Mutations in a minibinder designed against a NIPSNAP family protein

The target was a NIPSNAP family protein from Nocardioides sp. HM61.

Target sequence: MITCVIDYTIDPAKTADFERFAAEWIRLVNEHGGQHHGYFLPAEGASDRALALFTFPSLARYEEFRALFGEHPEFIAADRIRDESGCVVRYERTFMRPVFAGDSPTA

Starting binder sequence: MSEEEVEALLERVVDEVFPDDPERVENLRRLMEQGNGLLIIISALLNVLNRDEPNADAAMEILAEVAPSLNEYDRRRVLRTIRQYRRRKRRRRQ

Predicted complex (target, then binder):
């Protein structure tokens, strides 16, 4: 299993646009073989930081998902929300190995 | 890119970008066993630029060389990140 972590810098004046962008991406991940864990927006602290996390069964399954970017109409439409509004100033993508509830961690 | 080309890219990245980080290299190799790995390598290099890590110039040069081989989506992301990095680096030298 592989978790994609996206650390966003957002425009605080455009959070409504970012929320629409987030809603589309949650749906697209869940529909295309992933499990989205949610978008997390500022409540207290820095007003311009957000996180998104989602998991795929393997890197190969994530690579299949990434092949839809820029090709599938719904993915293009979701990215257009970000690109036309400017709600995302920048982002970083990292990959992490998840440990979920019910997994058997070693003490 | 072929598997052979991606493996050659990884070896260059190990030598030029992560020579002193064997844990990161081992994690990259482990992830690449699950798939082709080109996207993981690109992601790691972009993060080096975004975080301004010690070998960021080498990472930028590799990304610039690989960018023409990427699909349009990934190429645009890489070139944007390179431009942002170059802008930050010019300000820092002043």
């Amino acid at each position: 299993m592989i978790t994609c972590v996206i650390d966003y810098t957002i425009d605080p004046a455009k959070t409504a646009d970012f929320e629409r962008f987030a809603a589309e991406w949650i749906r697209l991940v869940n529909e295309h073989g992933g499990q989205h864990h949610g978008y997390f927006l500022p409540a207290e602290g820095a007003s311009d930081r957000a996180l998104a996390l989602f998991t795929f069964p393997s890197l190969a399954r994530y690579e299949e998902f990434r092949a839809l970017f820029g090709e599938h109409p719904e993915f293009i439409a979701a990215d257009r929300i970000r690109d036309e509004s400017g709600c995302v100033v920048r982002y970083e993508r990292t990959f992490m190995r998840p440990v979920f509830a019910g997994d058997s961690p070693t003490a | 890119m072929s598997e052979e080309e991606v493996e050659a890219l990884l070896e260059r990245v190990v030598d030029e970008v992560f020579p002193d980080d064997p844990e990161r290299v081992e994690n990259l190799r482990r992830l690449m066993e699950q798939g082709n790995g080109l996207l993981i390598i690109i992601s790691a290099l972009l993060n080096v630029l975004n975080r301004d890590e010690p070998n960021a110039d080498a990472a930028m040069e590799i990304l610039a060389e690989v960018a023409p081989s990427l699909n349009e989506y990934d190429r645009r992301r890489v070139l944007r990140t390179i431009r942002q990095y170059r802008r930050r680096k010019r300000r820092r030298r002043q």

All structures and effects on binding were computed, not measured, and reflect how a predictive model judged the interface.

The first mutant, L39Y with I40A and N50D, was predicted to hurt binding relative to the starting design, which served as the baseline. In the binder's third helix, L39 had rested against target E63 and R66, I40 against L59 and F95, and N50 against E92. No reliable pose emerged, but alanine may have left the hydrophobic patch uncovered, and aspartate may have been repelled by E92.

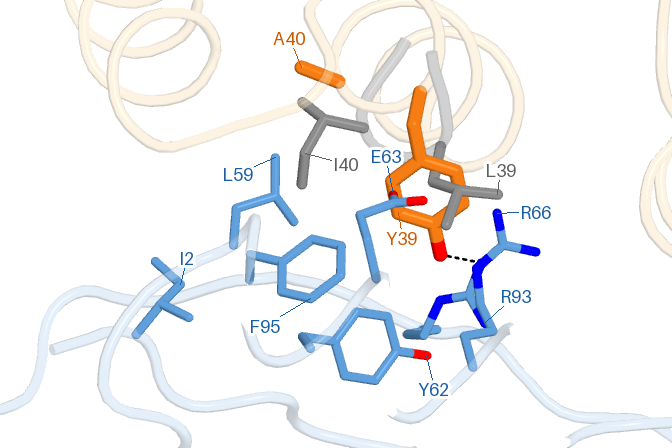
Binder L39Y and I40A near target L59, E63, R66 and F95, with old side chains gray, new ones orange and target residues blue. In every panel, a dashed line is a polar contact in that particular model; only those that persist from model to model count as bonds in the text.

Carrying Q34A, L39Y and R77H, the binder formed a far weaker predicted interaction than the baseline. Q34, in helix 2, had hydrogen-bonded to the backbone of target L59 and A60, and R77, in helix 5, to target Y91. The complex could not be modelled with confidence. L39Y recurred here, but its share of the loss could not be separated.

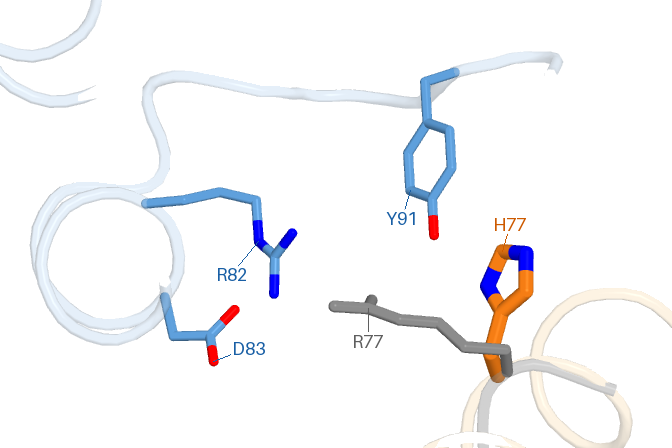
R77H near target R82, D83 and Y91, overlaid on the earlier design's pose.

N47Q and N50H, both in helix 3, were expected to lower affinity greatly. N47 had hydrogen-bonded to the backbone of target R93, with N50 lying against E92. The mutant's placement was uncertain; larger side chains may have fitted poorly along this target strand.

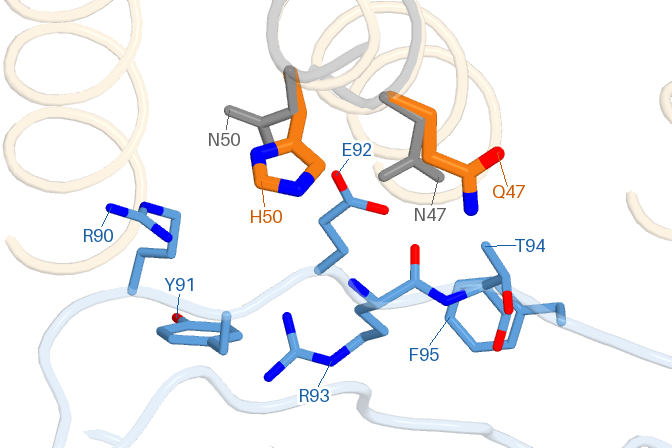
N47Q and N50H beside the target strand from R90 to F95, overlaid on the earlier design's pose.

The S43D and R77E mutations were predicted to help binding. In helix 3, D43 exchanged the serine's hydrogen bond to the target R93 backbone for salt bridges with R66 and R93, while still touching F95. E77 kept a hydrogen bond to target Y91 and added a salt bridge with R82. Both acids thus met arginines, a likely source of the gain, and this mutant became the baseline.

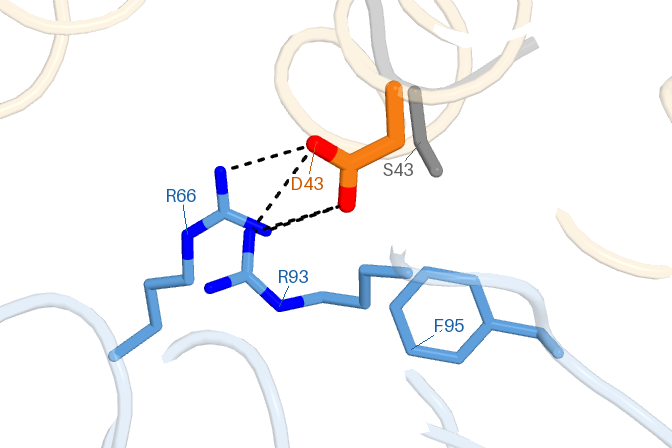
S43D with target R66, R93 and F95.

With N36D and Y73M, the binder's modelled interaction was weaker than that of the baseline. Loop residue 36 kept its backbone hydrogen bond to target E63, although it now placed an acid near that glutamate. In helix 5, Y73 had lain against target F69 and G70, whereas methionine touched F69 and D79. Either charge repulsion or the missing ring could have been responsible.

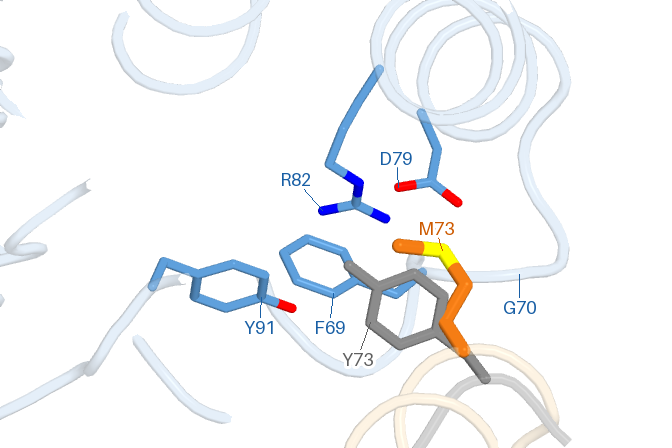
Y73M near target F69, G70, D79 and R82.

G35A, N36Y and I40Q were together expected to reduce affinity. A35 pressed against target L59 and E63, which the loop glycine had only grazed, and Q40 hydrogen-bonded to E63 but no longer reached F95. Backbone bonds from binder residues 34, 36 and 37 disappeared, as did the contact of binder L31 with target I2. These losses apparently outweighed new bonds from N50 and Q84 to the target's strand backbone.

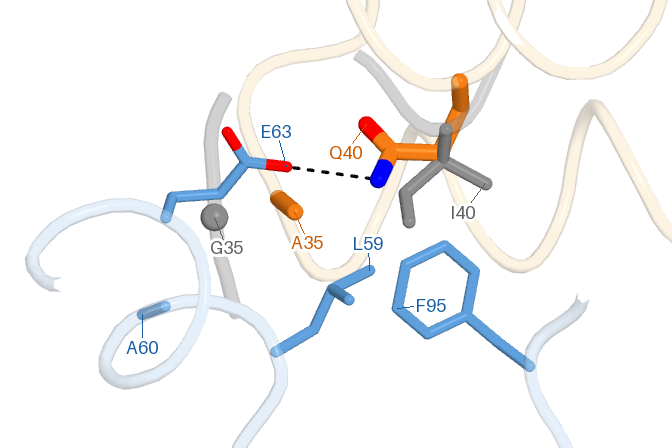
I40Q and G35A with target L59, A60, E63 and F95.

The I40V and Y73H pair was predicted to be roughly neutral for binding. Valine still covered target L59 and F95, and histidine stayed against F69 and G70 while adding a hydrogen bond to D79. A branched hydrophobe and an aromatic ring were both preserved, which probably explained the tolerance. The baseline was retained.

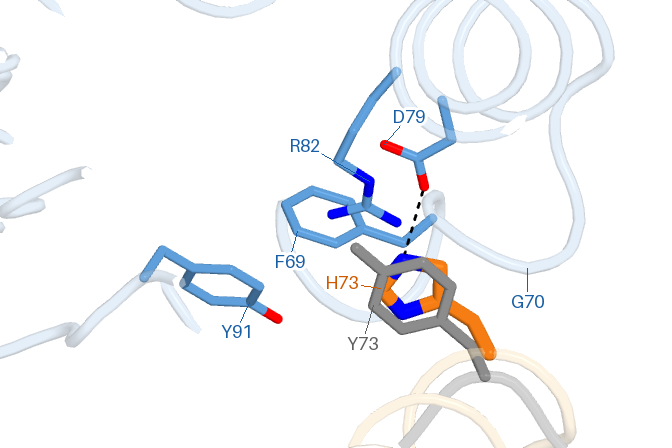
Y73H near target F69, G70 and D79.

Bearing L31Y and Y73K, the binder was modelled as interacting far more weakly than the baseline. In helix 2, Y31 kept the leucine's contact with target I2 but lost that with L59. K73 touched target F69 and formed a salt bridge with D79, yet left G70 and brought a positive charge close to R82. The new ion pair seemingly could not offset this repulsion and the altered packing.

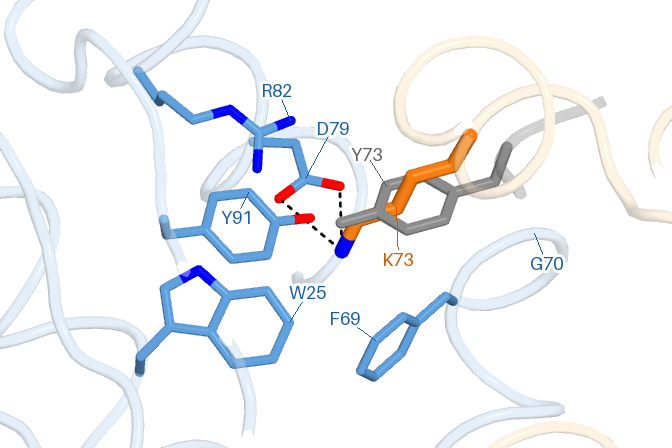
Y73K among target W25, F69, G70, D79 and R82.

I40F and R51I were expected to lower affinity. F40 still met target L59 and F95, but binder G37 lost its backbone bond to E63 and D43 its contact with F95, perhaps because the ring needed more room. At position 51 in helix 3, isoleucine gave up the salt bridge with target E92 and scarcely reached that residue.

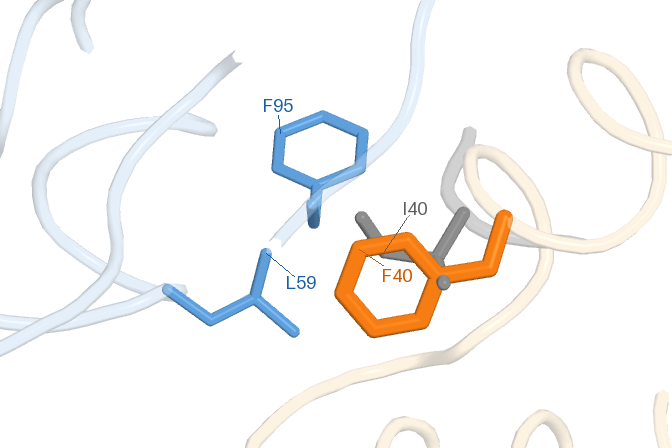
I40F against target L59 and F95.

The N47D and E77A mutations were predicted to hurt binding severely, and yielded no dependable pose. Alanine could not reproduce the bonds of E77 to target R82 and Y91. Aspartate lacked the amide donor with which N47 may have bonded to the R93 backbone, and added negative charge near target E92.

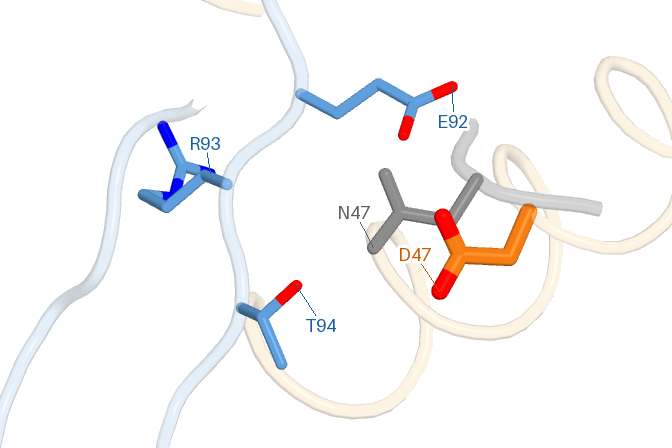
N47D beside target E92, R93 and T94.

Carrying M32Q, R51E and E77I, the binder formed a much weaker predicted interaction than the baseline. M32, in helix 2, had only brushed target L59, whereas R51 and E77 had paired with E92 and R82. The binding mode was unresolved, but reversing one charge and removing the other plausibly cost both salt bridges.

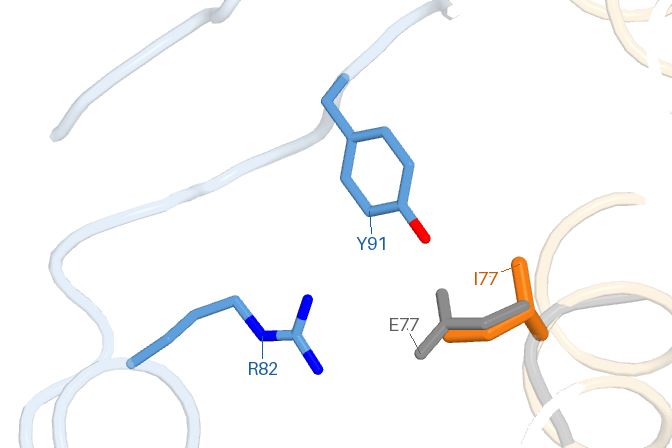
E77I near target R82 and Y91, overlaid on the earlier design's pose.

L31I, M32Y and D43Y were expected to lower affinity sharply. L31 had lain against target I2 and L59, M32 at the edge of L59, and D43 between R66 and R93. Without a trustworthy pose the cause was uncertain, although a bulky, neutral tyrosine could not have replaced the charge pairing of D43.

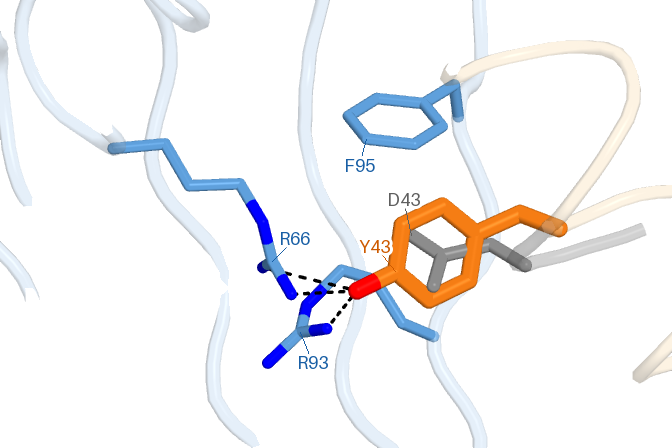
D43Y near target R66, R93 and F95.

The I40N and Y73N mutations were predicted to be very damaging to binding, and the binder could not be placed reliably. Both put small polar amides where larger side chains had covered hydrophobic target residues, L59 and F95 for I40 and F69 for Y73. Loss of that cover was a reasonable explanation.

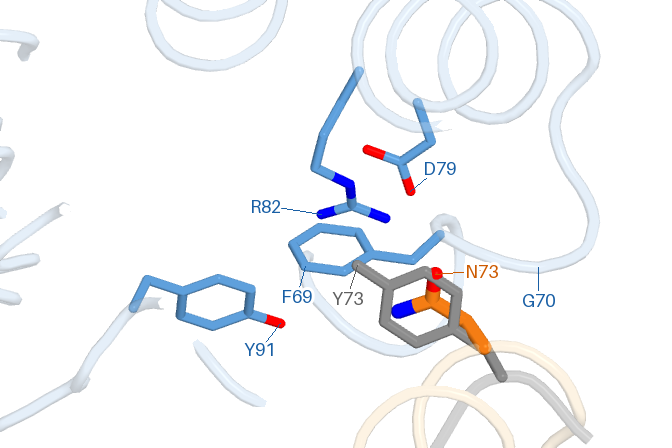
Y73N near target F69, G70 and D79.

With G37L and D74A, the modelled interaction fell far below that of the baseline. L37 touched target L59, but the backbone bonds of binder residues 36 and 37 to E63, and of 34 to A60, were lost, suggesting that the loop needed glycine's small size or flexibility. In helix 5, A74 also forfeited the salt bridge with target R66.

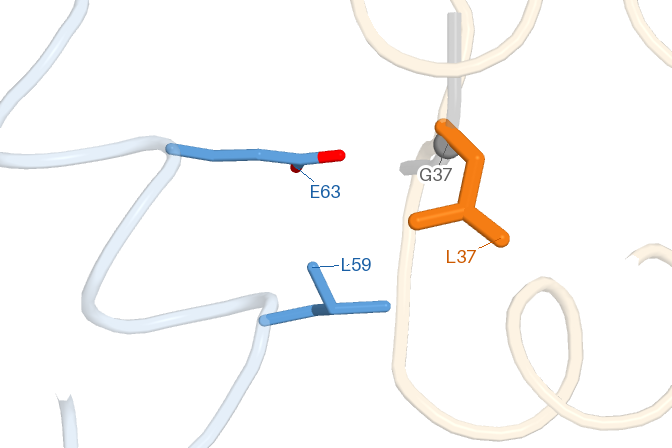
G37L with target L59 and E63.

E3R, N36Y and L39V were expected to raise affinity. Position 3, in helix 1, made no lasting target contact with either residue. Y36 kept the backbone bond to target E63, and V39 touched both E63 and R66, where leucine had by then touched only R66. Binder N50 gained a hydrogen bond to the target Y91 backbone and Y73 one to R93, although Q34 lost its bond to A60. The smaller valine may have let the helix settle differently. N36Y had also appeared in a mutant predicted to bind more weakly, so its own contribution was unclear. All three mutations entered the baseline.

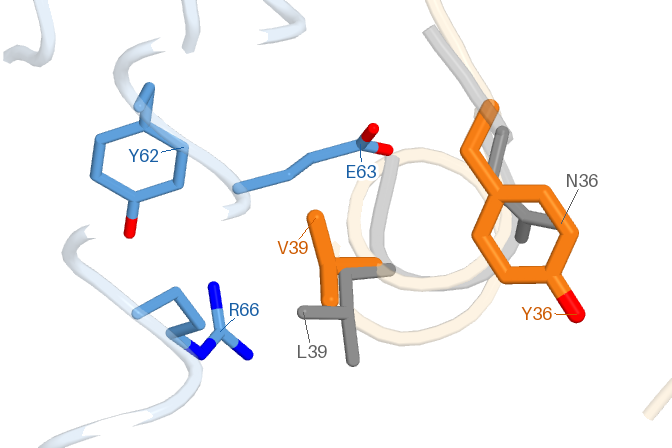
L39V and N36Y near target Y62, E63 and R66.

The Q34E and V66I mutations were predicted to help binding. Residue 34 only skimmed target L59 and A60 before and after, and binder residue 66, in helix 4, had no persistent target contact. Binder D43 regained its contact with target F95, but the contacts otherwise did little to explain the gain. This mutant became the baseline.

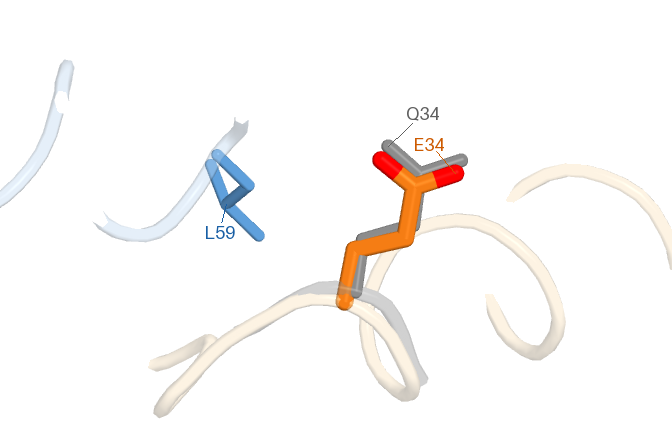
Q34E beside target L59.

Carrying V39Q, D43E and E77V, the binder formed a far weaker predicted interaction than the baseline, with no well-defined pose. V39 had rested on target R66, and D43 had bridged R66 and R93. Glutamate preserved that charge but extended its reach, which may have spoiled the geometry, while V77 could bond to neither target R82 nor Y91.

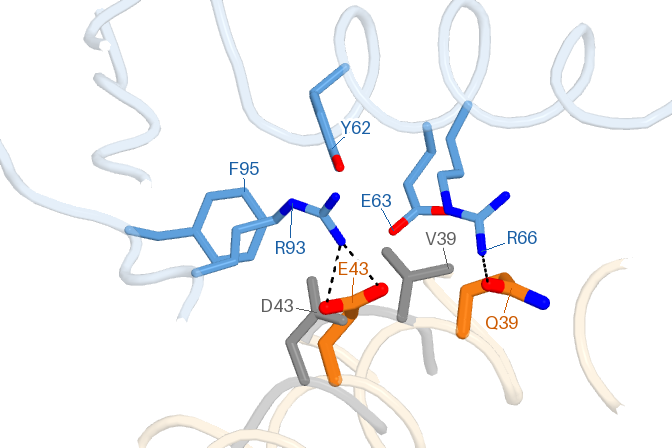
D43E and V39Q near target E63, R66, R93 and F95.

G35A and E77S were expected to lower affinity. A35 pressed on target L59 and A60, and binder L31 lost contact with target I2, as in the earlier G35A mutant. Serine was apparently too short to reach target R82 or Y91, and the bond from binder N50 to the Y91 backbone also disappeared.

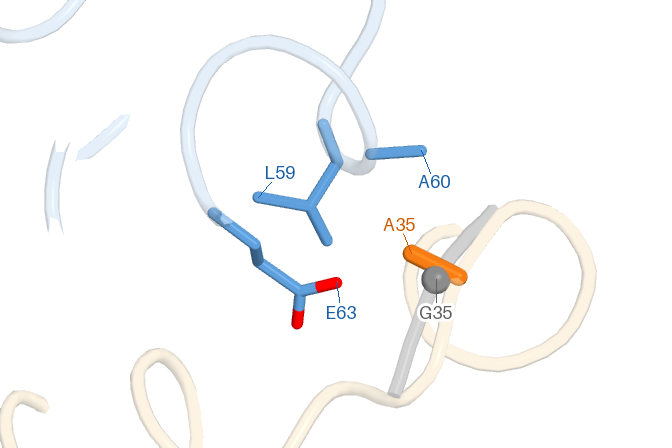
G35A with target L59, A60 and E63.

The L46M and D52G mutations were predicted to improve binding. In helix 3, M46 came just within reach of target Y91, whereas leucine had made no consistent contact. Loop residue 52 stayed clear of the target in both forms. Such slight contact did not account for the improvement, and both mutations were kept.

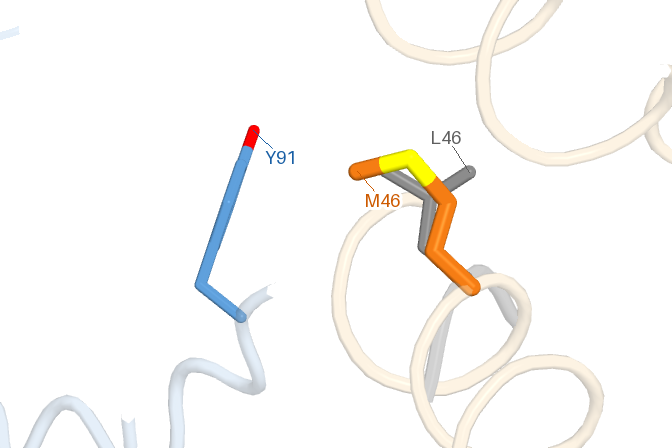
L46M near target Y91.

That mutant was the best design overall, with a confidently modelled interface and far better predicted binding than the start. It carried E3R, Q34E, N36Y, L39V, S43D, L46M, D52G, V66I and R77E.

Final binder sequence: MSREEVEALLERVVDEVFPDDPERVENLRRLMEEGYGLVIIIDALMNVLNRGEPNADAAMEILAEIAPSLNEYDRREVLRTIRQYRRRKRRRRQ

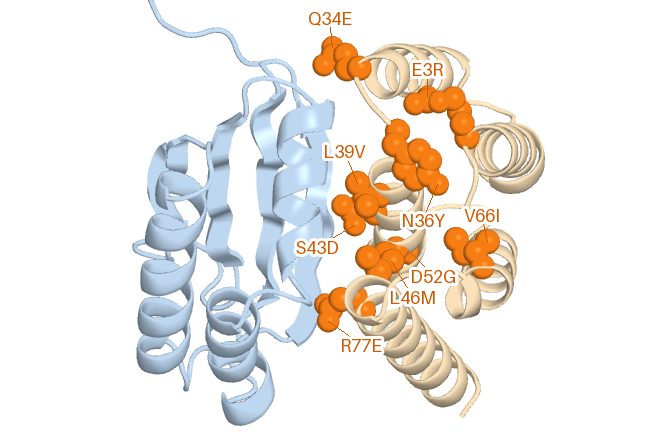
The final complex, with the target pale blue, the binder pale orange and side chains that differ from the start as orange spheres.

Because mutations were always combined, preferences at single positions remained inferences. The predictions favored acidic binder residues facing the target's arginines: D43 between R66 and R93, D74 against R66, and E77 against R82 and Y91. They also favored leucine at binder position 31 against target I2 and L59, isoleucine or valine at 40 over L59 and F95, a compact valine at 39, and tyrosine or histidine at 73 beside F69. Binder N47 and N50 supplied hydrogen bonds to the target's strand backbone, and R51 supplied a positive charge that finally paired with target D7 while lying against E92. Glycines at binder positions 35 and 37 appeared to suit the loop whose backbone bonded to target E63.

The predictions disfavored mutants that enlarged those glycines, replaced D43, N47 or R51, removed the acid at 74 or 77, made position 40 polar, very small or bulky, or lost the ring at 73. Added contacts were generally not enough to improve predicted binding when this charge pairing, hydrophobic cover or backbone bonding was sacrificed.